The target was a DUF7718 domain-containing protein, possibly just one domain of it. Its binding site was a largely helical surface, rich in charged side chains and bordered by β-strands.

Target sequence: MSATEYVVPLGENARKRHYHESEKGKITAFVVQLEVFVNDQWREVIRYDSAHGFAHMDRYYLDGRKVKKDLNLDLSEALTLADEDIKENWKAYQRVFLEGR

Starting nanobody (VHH): EVQLVESGGGLVQPGGSLRLSCAASGFNFSIAYMSWVRQAPGKGLEWVADINAGTDETYYVDSVKGRFTISRDNAKKSLYLQMNSLRAEDTAVYYCARITSSDEDLDNYGHRGQGTLVTVSS

Predicted structure:
């Protein structure tokens, strides 16, 4: 079993947190999430993970609203999508979280 | 290579409807944050509508709320704008835009197609 964890600064008040485990070249678990800094704390904005053995996405909003989506992808595909989604969209996710659009 | 091709513009009378389409290729459309923007004669770009990836949330400039509907079809890699109750002030070139965090400023809309002209006139 191999585990990898790292945090990538994306901008002044935004970062990606990445965690995955692998066995024999296959992804067995992951968490990838966007965090933004607001009111002196880091808040989760979007989280991709493999809890319960399936890939899901949770989307969070400043007003407390939460949306959940099952991804219907294998774990390796979902991990790749999660990293790509956050790389491409973190500014838009941050803007929606802080400003509503 | 990234391509965005708008279509569906034309001449329509006030009160009429048009449906704009945008064909996308060269990027992962299913995760793309997409917008419609427009440019009226002699004016700068105006944001019209956004659609989020994954959550189907939509946002509109106040002047089009209740009249325009943005939608997407990820299987066809296509973005749409249904425009109802059209007014003369909606006359513009309409552009499909991909929003990406690789841009310094999300509001420059530099990743857009060539546009499709909508003219609303008696």
């Amino acid at each position: 079993m191999s585990a990898t964890e790292y945090v990538v600064p994306l901008g002044e008040n935004a970062r990606k947190r990445h965690y995955h485990e692998s066995e024999k070249g296959k992804i067995t678990a992951f968490v990838v999430q966007l965090e933004v800094f607001v009111n002196d704390q880091w808040r989760e904005v979007i989280r991709y993970d493999s809890a319960h053995g399936f890939a899901h996405m949770d989307r969070y909003y400043l007003d407390g609203r939460k949306v959940k989506k099952d991804l219907n992808l294998d774990l390796s595909e979902a991990l790749t999508l999660a990293d790509e989604d956050i790389k491409e969209n973190w500014k838009a996710y941050q803007r929606v979280f802080l400003e509503g659009r | 290579e990234v391509q965005l091709v708008e279509s569906g513009g034309g001449l329509v009378q006030p009160g009429g409807s048009l449906r704009l389409s945008c064909a996308a290729s060269g990027f992962n459309f299913s995760i793309a944050y997409m917008s419609w923007v427009r440019q009226a004669p002699g004016k700068g770009l105006e944001w019209v509508a956004d659609i989020n990836a994954g959550t189907d949330e939509t946002y509109y400039v106040d002047s089009v709320k209740g009249r325009f509907t943005i939608s997407r079809d990820n299987a066809k890699k296509s973005l749409y704008l249904q425009m109802n109750s059209l007014r003369a002030e909606d006359t513009a070139v309409y552009y499909c835009a991909r929003i990406t965090s690789s841009d310094e400023d999300l509001d420059n809309y530099g990743h857009r197609g060539q546009g499709t002209l909508v003219t609303v006139s008696s």

All structures and effects on binding described here were computed predictions, not laboratory measurements. Numbering runs sequentially along each chain rather than following an antibody scheme.

In the starting model, the binder's CDR1 lay against target Leu81, Glu84, Asn89 and Ala92, while CDR2 reached target Tyr61, Val96 and Arg101. CDR3 followed the target from Glu88 to Arg95, with a salt bridge at either end. Each step modified the best design so far, called the reference, which was initially the starting nanobody.

## Step 1: Positions 33 and 59

With p.Tyr33Arg/p.Tyr59Leu, the modelled interface deteriorated sharply. Binder Tyr33 had rested on target Ala92, and Tyr59 on target Val96 and Arg101. The variant could not be placed reliably, so its contacts were unknown. Removing aromatic surface and adding positive charge near target arginines were both plausible costs.

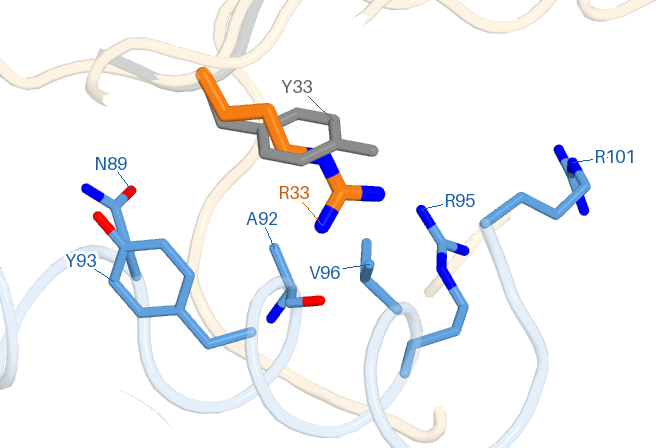
Binder p.Tyr33Arg overlaid on the reference pose near target Ala92, Arg95 and Val96, with the old side chain gray, the new one orange and target residues blue. Only one of the repeated predictions is pictured each time, with dashes for its possible hydrogen bonds; some don't hold up in repeat predictions, and the text doesn't count them.

## Step 2: Positions 53, 101 and 107

The combination p.Ala53His/p.Ser101Tyr/p.Asp107Arg was computed to be strongly unfavorable. Binder His53 gained a hydrogen bond to target Asp85, but Tyr101 lost the bonds that serine had made to the backbone of target Glu88, Trp90 and Lys91. Reversing the charge at binder position 107 also removed the salt bridge to target Arg95. These CDR3 losses probably outweighed the gains.

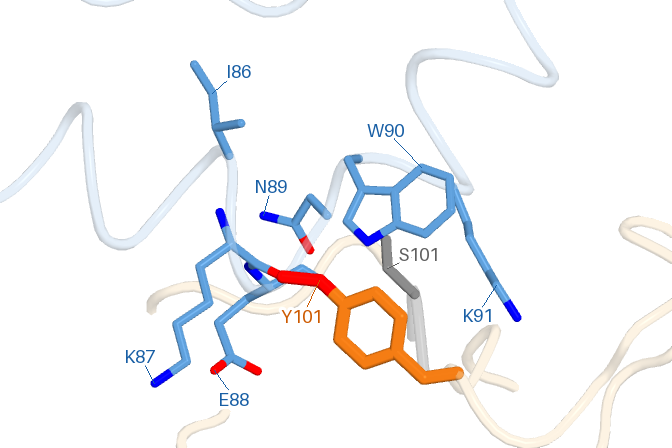
Binder p.Ser101Tyr in the variant's pose, beside target Lys87, Glu88, Trp90 and Lys91.

## Step 3: Positions 28, 98 and 106

Predicted affinity decreased greatly with p.Asn28Pro/p.Arg98Thr/p.Leu106Ile. The binder lost the Asn28 hydrogen bond to target Glu84, the Arg98 salt bridge to target Glu88, and the fit of Leu106 against target Lys91, Ala92 and Arg95. The whole pose also shifted, and no single change could be blamed.

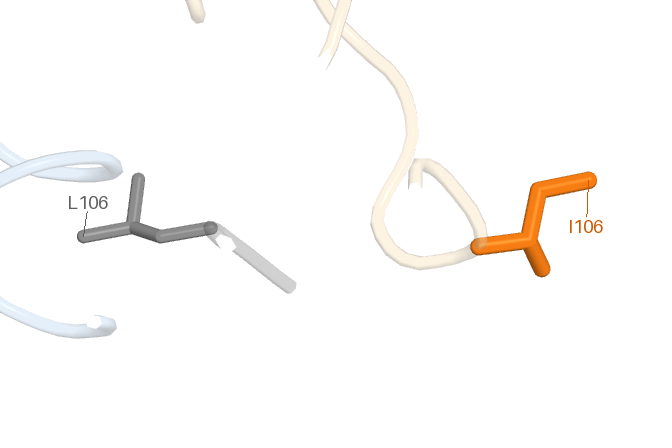
Binder p.Leu106Ile, with the reference overlaid on the variant's pose.

## Step 4: Positions 53, 57 and 59

The CDR2 variant p.Ala53Tyr/p.Glu57Val/p.Tyr59Trp underperformed in silico by a wide margin. Binder Ala53 had only grazed target Tyr93, Glu57 had hydrogen-bonded to target Tyr61, and Tyr59 had leaned on target Val96 and Arg101. No dependable pose emerged. Valine's side chain cannot hydrogen-bond, and the added rings may have crowded the interface.

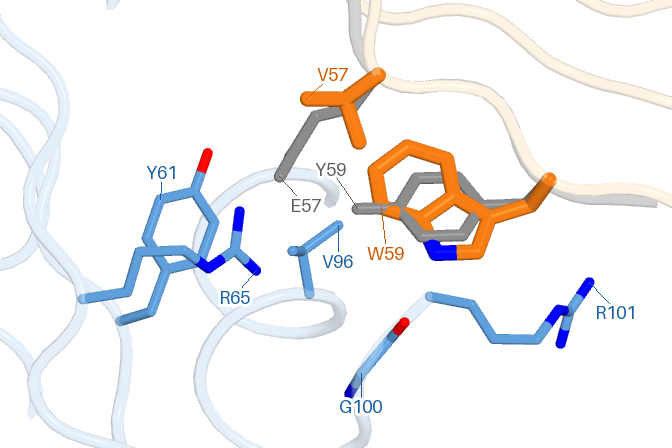
Binder p.Glu57Val/p.Tyr59Trp overlaid on the reference pose near target Tyr61, Val96 and Arg101.

## Step 5: Position 30

The single change p.Ser30Asp was predicted to strengthen binding, and the variant became the reference. Neither side chain at this CDR1 position held a stable contact with the target. Elsewhere, binder Thr55 settled against target Val67, while binder Leu106 left target Ala92. These small shifts did not explain the gain.

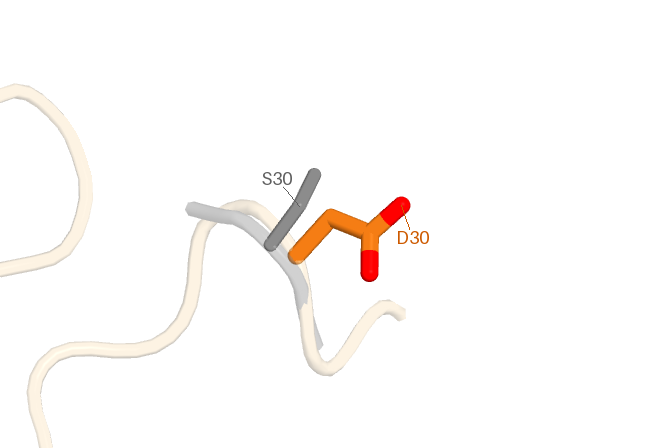
Binder p.Ser30Asp in close-up.

## Step 6: Positions 55, 59 and 98

Introducing p.Thr55Leu/p.Tyr59Trp/p.Arg98Lys was predicted to weaken binding greatly. The original binder residues had engaged target Val67, the Val96 and Arg101 pair, and Glu88, respectively, but the variant's placement was uncertain. Lysine keeps arginine's charge without its broad, flat hydrogen-bonding group, which may have mattered. Trp59 had also appeared in step 4, making it suspect, though it had not been tested alone.

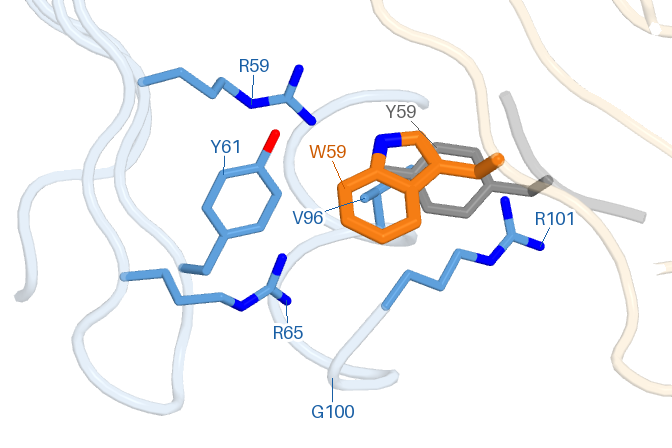
Binder p.Tyr59Trp near target Tyr61, Val96 and Arg101.

## Step 7: Positions 99, 106 and 108

The modelled interface deteriorated markedly with p.Ile99Val/p.Leu106Pro/p.Asn108Tyr. Binder Val99 stayed at the fringe of target Glu88 and Asn89, as isoleucine had, and Tyr108 merely brushed target Arg95. The clearest loss was at binder position 106, where proline gave up leucine's contacts with target Lys91 and Arg95. Both have long hydrocarbon stems that suit a leucine neighbor, and proline may also have distorted CDR3.

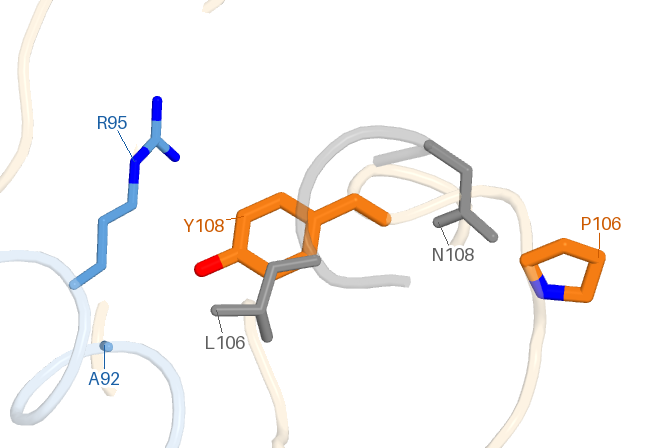
Binder p.Leu106Pro/p.Asn108Tyr in the variant's pose, near target Ala92 and Arg95.

## Step 8: Positions 28, 101 and 109

Together, p.Asn28Ile/p.Ser101Phe/p.Tyr109Leu were computed to be highly unfavorable. In the reference, binder Asn28 only skimmed target Glu84, but Ser101 hydrogen-bonded to the target backbone and Tyr109 to target Arg101. The variant had no trustworthy pose. As in step 2, a bulky ring replaced the small serine, probably a poor match for a site lined with backbone polar groups.

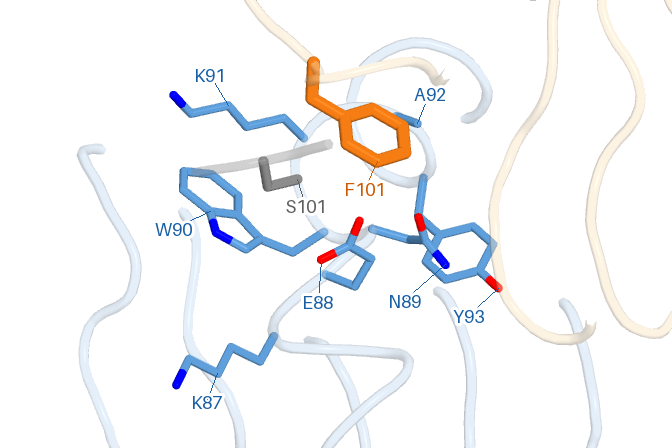
Binder p.Ser101Phe overlaid on the reference pose near target Glu88, Trp90 and Lys91.

## Step 9: Position 50

With p.Asp50Ile alone, predicted affinity decreased steeply. Binder Asp50 had formed a salt bridge with target Arg101, and the variant could no longer be positioned with confidence. The likely reason was that a branched hydrocarbon left this arginine without its countercharge.

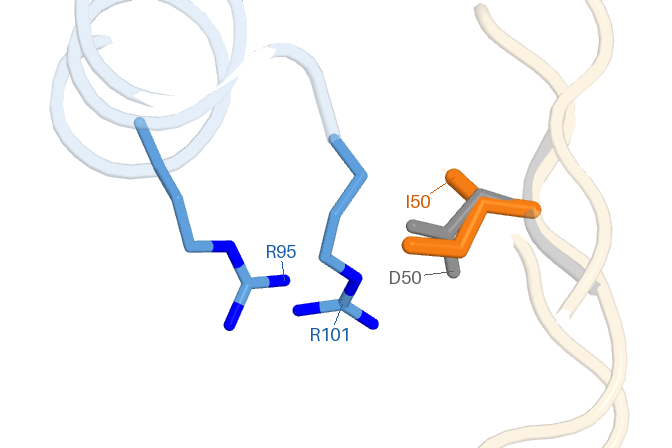
Binder p.Asp50Ile overlaid on the reference pose near target Arg95 and Arg101.

## Step 10: Positions 106 and 109

The pair p.Leu106Ile/p.Tyr109Leu substantially underperformed in silico. Binder Leu106 had lain along target Lys91 and Arg95, and Tyr109 had hydrogen-bonded to target Arg101. With no reliable pose for the variant, the cause remained uncertain. Isoleucine branches closer to the backbone and might fit less well at 106, while leucine at 109 lacks tyrosine's hydroxyl.

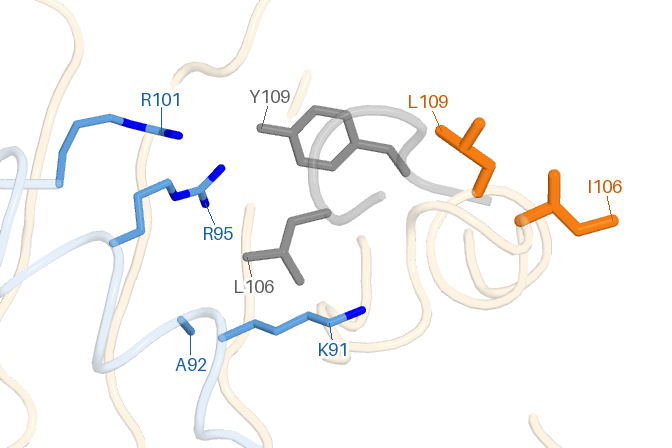
Binder p.Leu106Ile/p.Tyr109Leu overlaid on the reference pose near target Lys91, Arg95 and Arg101.

## Step 11: Position 107

On its own, p.Asp107Gly was predicted to weaken binding severely. The salt bridge to target Arg95 vanished, as did binder Leu106's contact with that arginine. Hydrogen bonds from binder Thr100 to target Glu88 and from binder Glu104 to target Lys91 went too. This spread of losses suggested that the aspartate both paired a charge and held CDR3 in place.

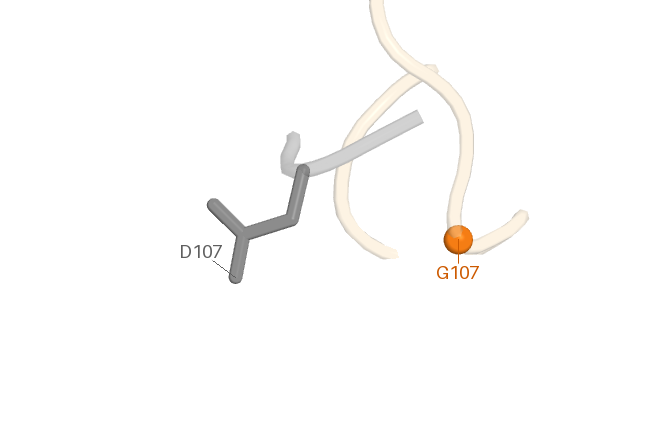
Binder p.Asp107Gly, with the reference overlaid on the variant's pose.

## Step 12: Positions 52, 54 and 55

With p.Asn52Phe/p.Gly54Val/p.Thr55Tyr, the modelled interface improved, and all three changes joined Asp30 in the reference. Binder Asn52 had hardly reached the target, whereas Phe52 nestled against target Arg59, Ala92, Tyr93 and Val96. Binder Val54 kept glycine's backbone hydrogen bond to target Lys69 and added contacts with target Tyr48 and Met57. Binder Tyr55 covered target Met57 as well as Val67. Burying this largely nonpolar surface between helix and strands probably drove the gain, although the individual contributions were not separated.

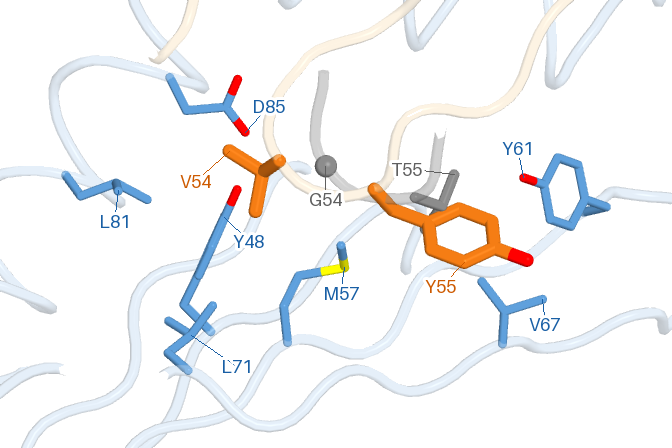
Binder p.Gly54Val/p.Thr55Tyr near target Tyr48, Met57 and Val67.

## Step 13: Position 55

Predicted affinity was essentially unchanged by p.Tyr55Met, so the reference kept tyrosine. Binder Met55 still lay against target Met57 and Val67, and also reached Lys69. Meanwhile, binder Phe52 left target Arg59, Glu57 lost a salt bridge to target Arg65, and Thr100 lost its hydrogen bond to target Glu88. An aromatic ring seemed unnecessary at position 55.

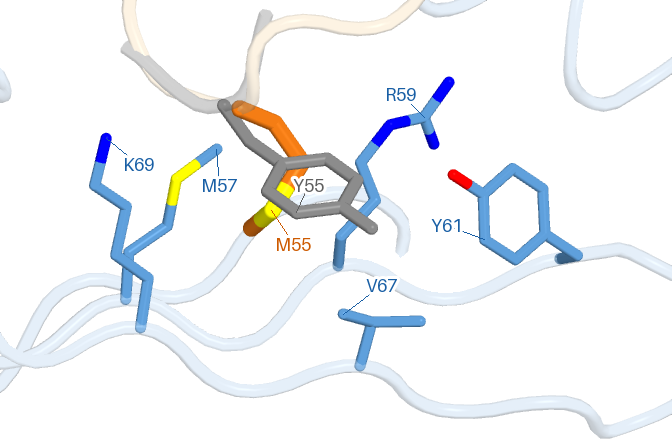
Binder p.Tyr55Met near target Met57, Val67 and Lys69.

## Step 14: Positions 55 and 56

The variant p.Tyr55Thr/p.Asp56Gly outperformed the reference in silico and replaced it. The restored binder Thr55 now met target Met57, Arg59 and Tyr93, leaving Val67, and binder Val54 gained target Asp85. Some contacts lapsed, including binder Glu57's salt bridge to target Arg65. Binder position 56 made no lasting contact before or after. Glycine's backbone freedom may have let CDR2 settle differently, but its effect was not isolated.

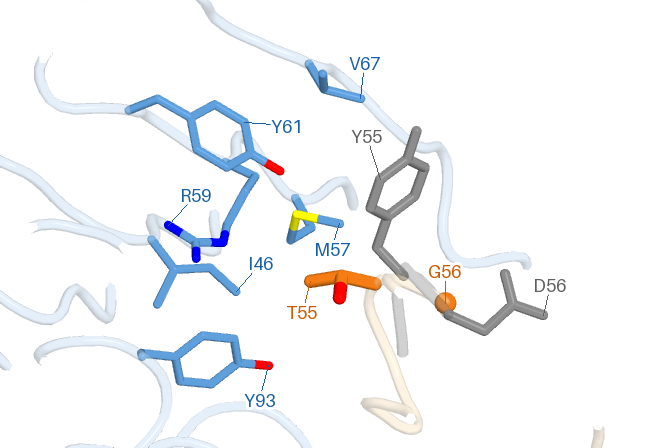
Binder p.Tyr55Thr/p.Asp56Gly near target Met57, Arg59, Val67 and Tyr93.

## Step 15: Positions 30 and 54

The double reversion p.Asp30Ser/p.Val54Gly was computed to be unfavorable and was not kept. Binder Gly54 retained the backbone hydrogen bond to target Lys69 but lost valine's contacts with target Tyr48, Leu81 and Asp85. Binder position 30 still had no stable partner. Uncovering that patch was a plausible cause, though step 5 had shown that position 30 could matter without a steady contact.

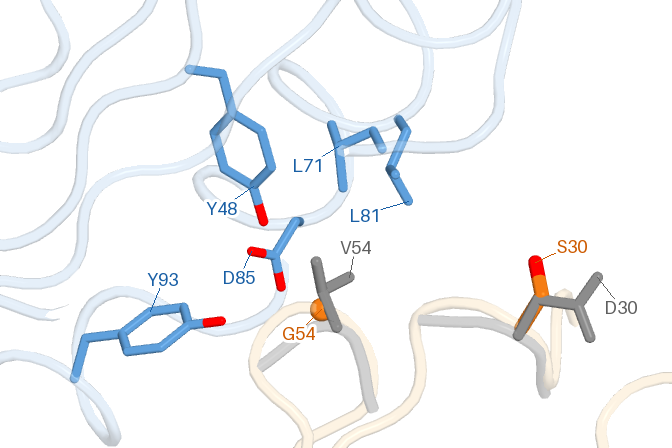
Binder p.Asp30Ser/p.Val54Gly, shown with target Tyr48, Leu81 and Asp85.

## Step 16: Positions 58, 99 and 110

In silico, p.Thr58Lys/p.Ile99Val/p.Gly110Ala roughly matched the reference, which stayed in place. Binder positions 58 and 110 had no persistent target contacts in either form, and Val99, like isoleucine, only grazed target Asn89. Binder Tyr109 gained a hydrogen bond to target Arg101 without evident benefit. These peripheral positions appeared tolerant.

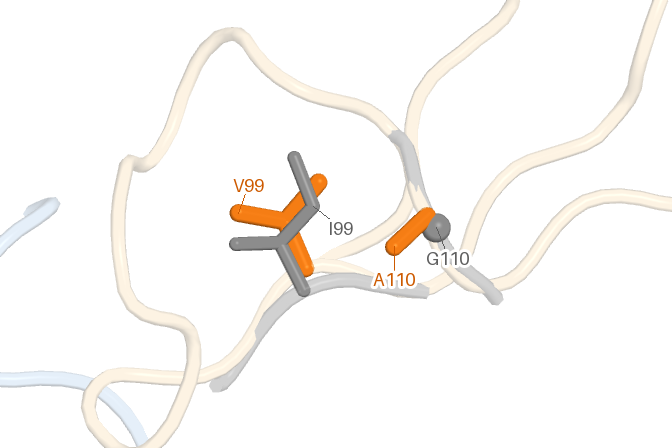
Binder p.Ile99Val/p.Gly110Ala in close-up.

## Step 17: Position 100

The change p.Thr100Arg was computed to be about neutral and was not carried forward. Binder Arg100 made only glancing contact with target Glu88, as threonine had in this reference. No salt bridge formed despite the opposite charges, perhaps because binder Arg98 already engaged that glutamate. New contacts from binder Ser101 to target Asn89 and from binder Glu104 to target Lys91 brought no clear advantage.

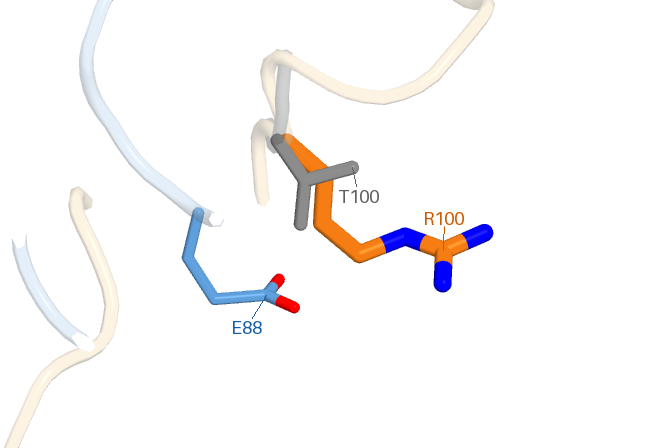
Binder p.Thr100Arg near target Glu88.

## Step 18: Positions 31 and 99

After p.Ile31Asn/p.Ile99Gln, predicted affinity held roughly steady, and the reference was retained. Binder Asn31 lost isoleucine's contacts with target Leu81 and Glu88 but kept the backbone hydrogen bond to target Asn89. Binder Gln99 lightly touched target Asn89 and Arg95, and Leu106 regained target Ala92. The nonpolar side chain at position 31 therefore seemed dispensable, at least in this pairing.

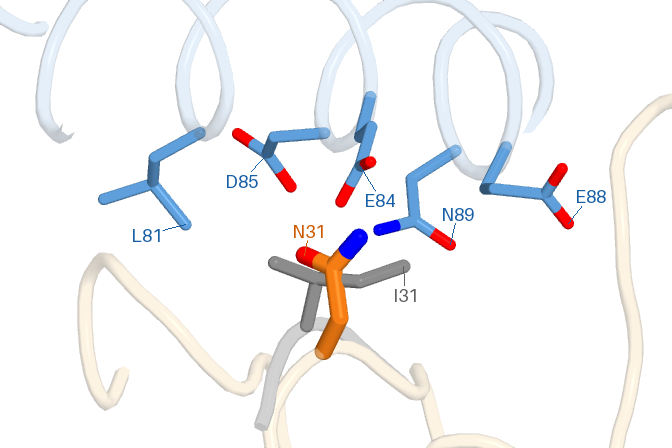
Binder p.Ile31Asn near target Leu81, Glu88 and Asn89.

## The resulting design

The best design overall came from step 14 and differed from the start by p.Ser30Asp/p.Asn52Phe/p.Gly54Val/p.Asp56Gly. It far outperformed the starting nanobody in silico, and its interface was predicted with confidence.

Final sequence: EVQLVESGGGLVQPGGSLRLSCAASGFNFDIAYMSWVRQAPGKGLEWVADIFAVTGETYYVDSVKGRFTISRDNAKKSLYLQMNSLRAEDTAVYYCARITSSDEDLDNYGHRGQGTLVTVSS

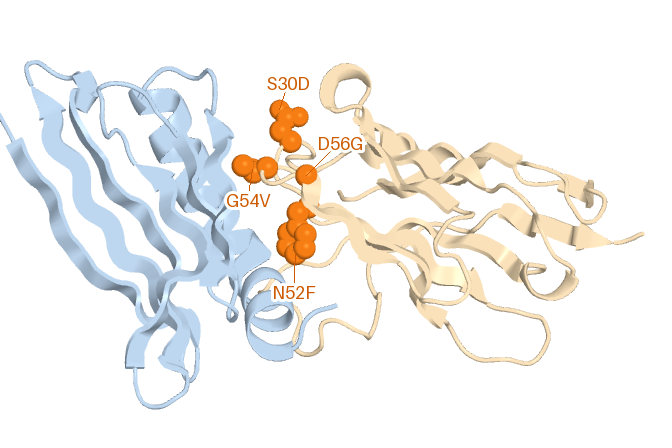
The whole final complex, with the target pale blue, the binder pale orange and side chains that differ from the start as orange spheres.

## What this target wants from a binder

The predictions favored a binder that paired the target's charges. The firmest evidence supported aspartates at binder positions 50 and 107, facing target Arg101 and Arg95, since replacing either alone was very costly. Binder Arg98 opposite target Glu88, a small hydrogen-bonding Ser101 against the target backbone, Leu106 along target Lys91 and Arg95, and Tyr59 over target Val96 and Arg101 also appeared important, though they were changed only in combinations.

The predictions also favored a CDR2 that covered the nonpolar surface between the target's helices and strands, combining aromatic Phe52, compact hydrophobic Val54, and Thr55 beside flexible Gly56. Binder Asp30 helped for reasons the contacts did not reveal, while positions 31, 58, 99, 100 and 110 accepted substitutions with little computed effect.

The changes to avoid, on these predictions, were removing or reversing the binder's paired charges and, less certainly, putting an aromatic ring at 101, replacing Leu106 with isoleucine or proline, or exchanging the tyrosines at 33, 59 and 109.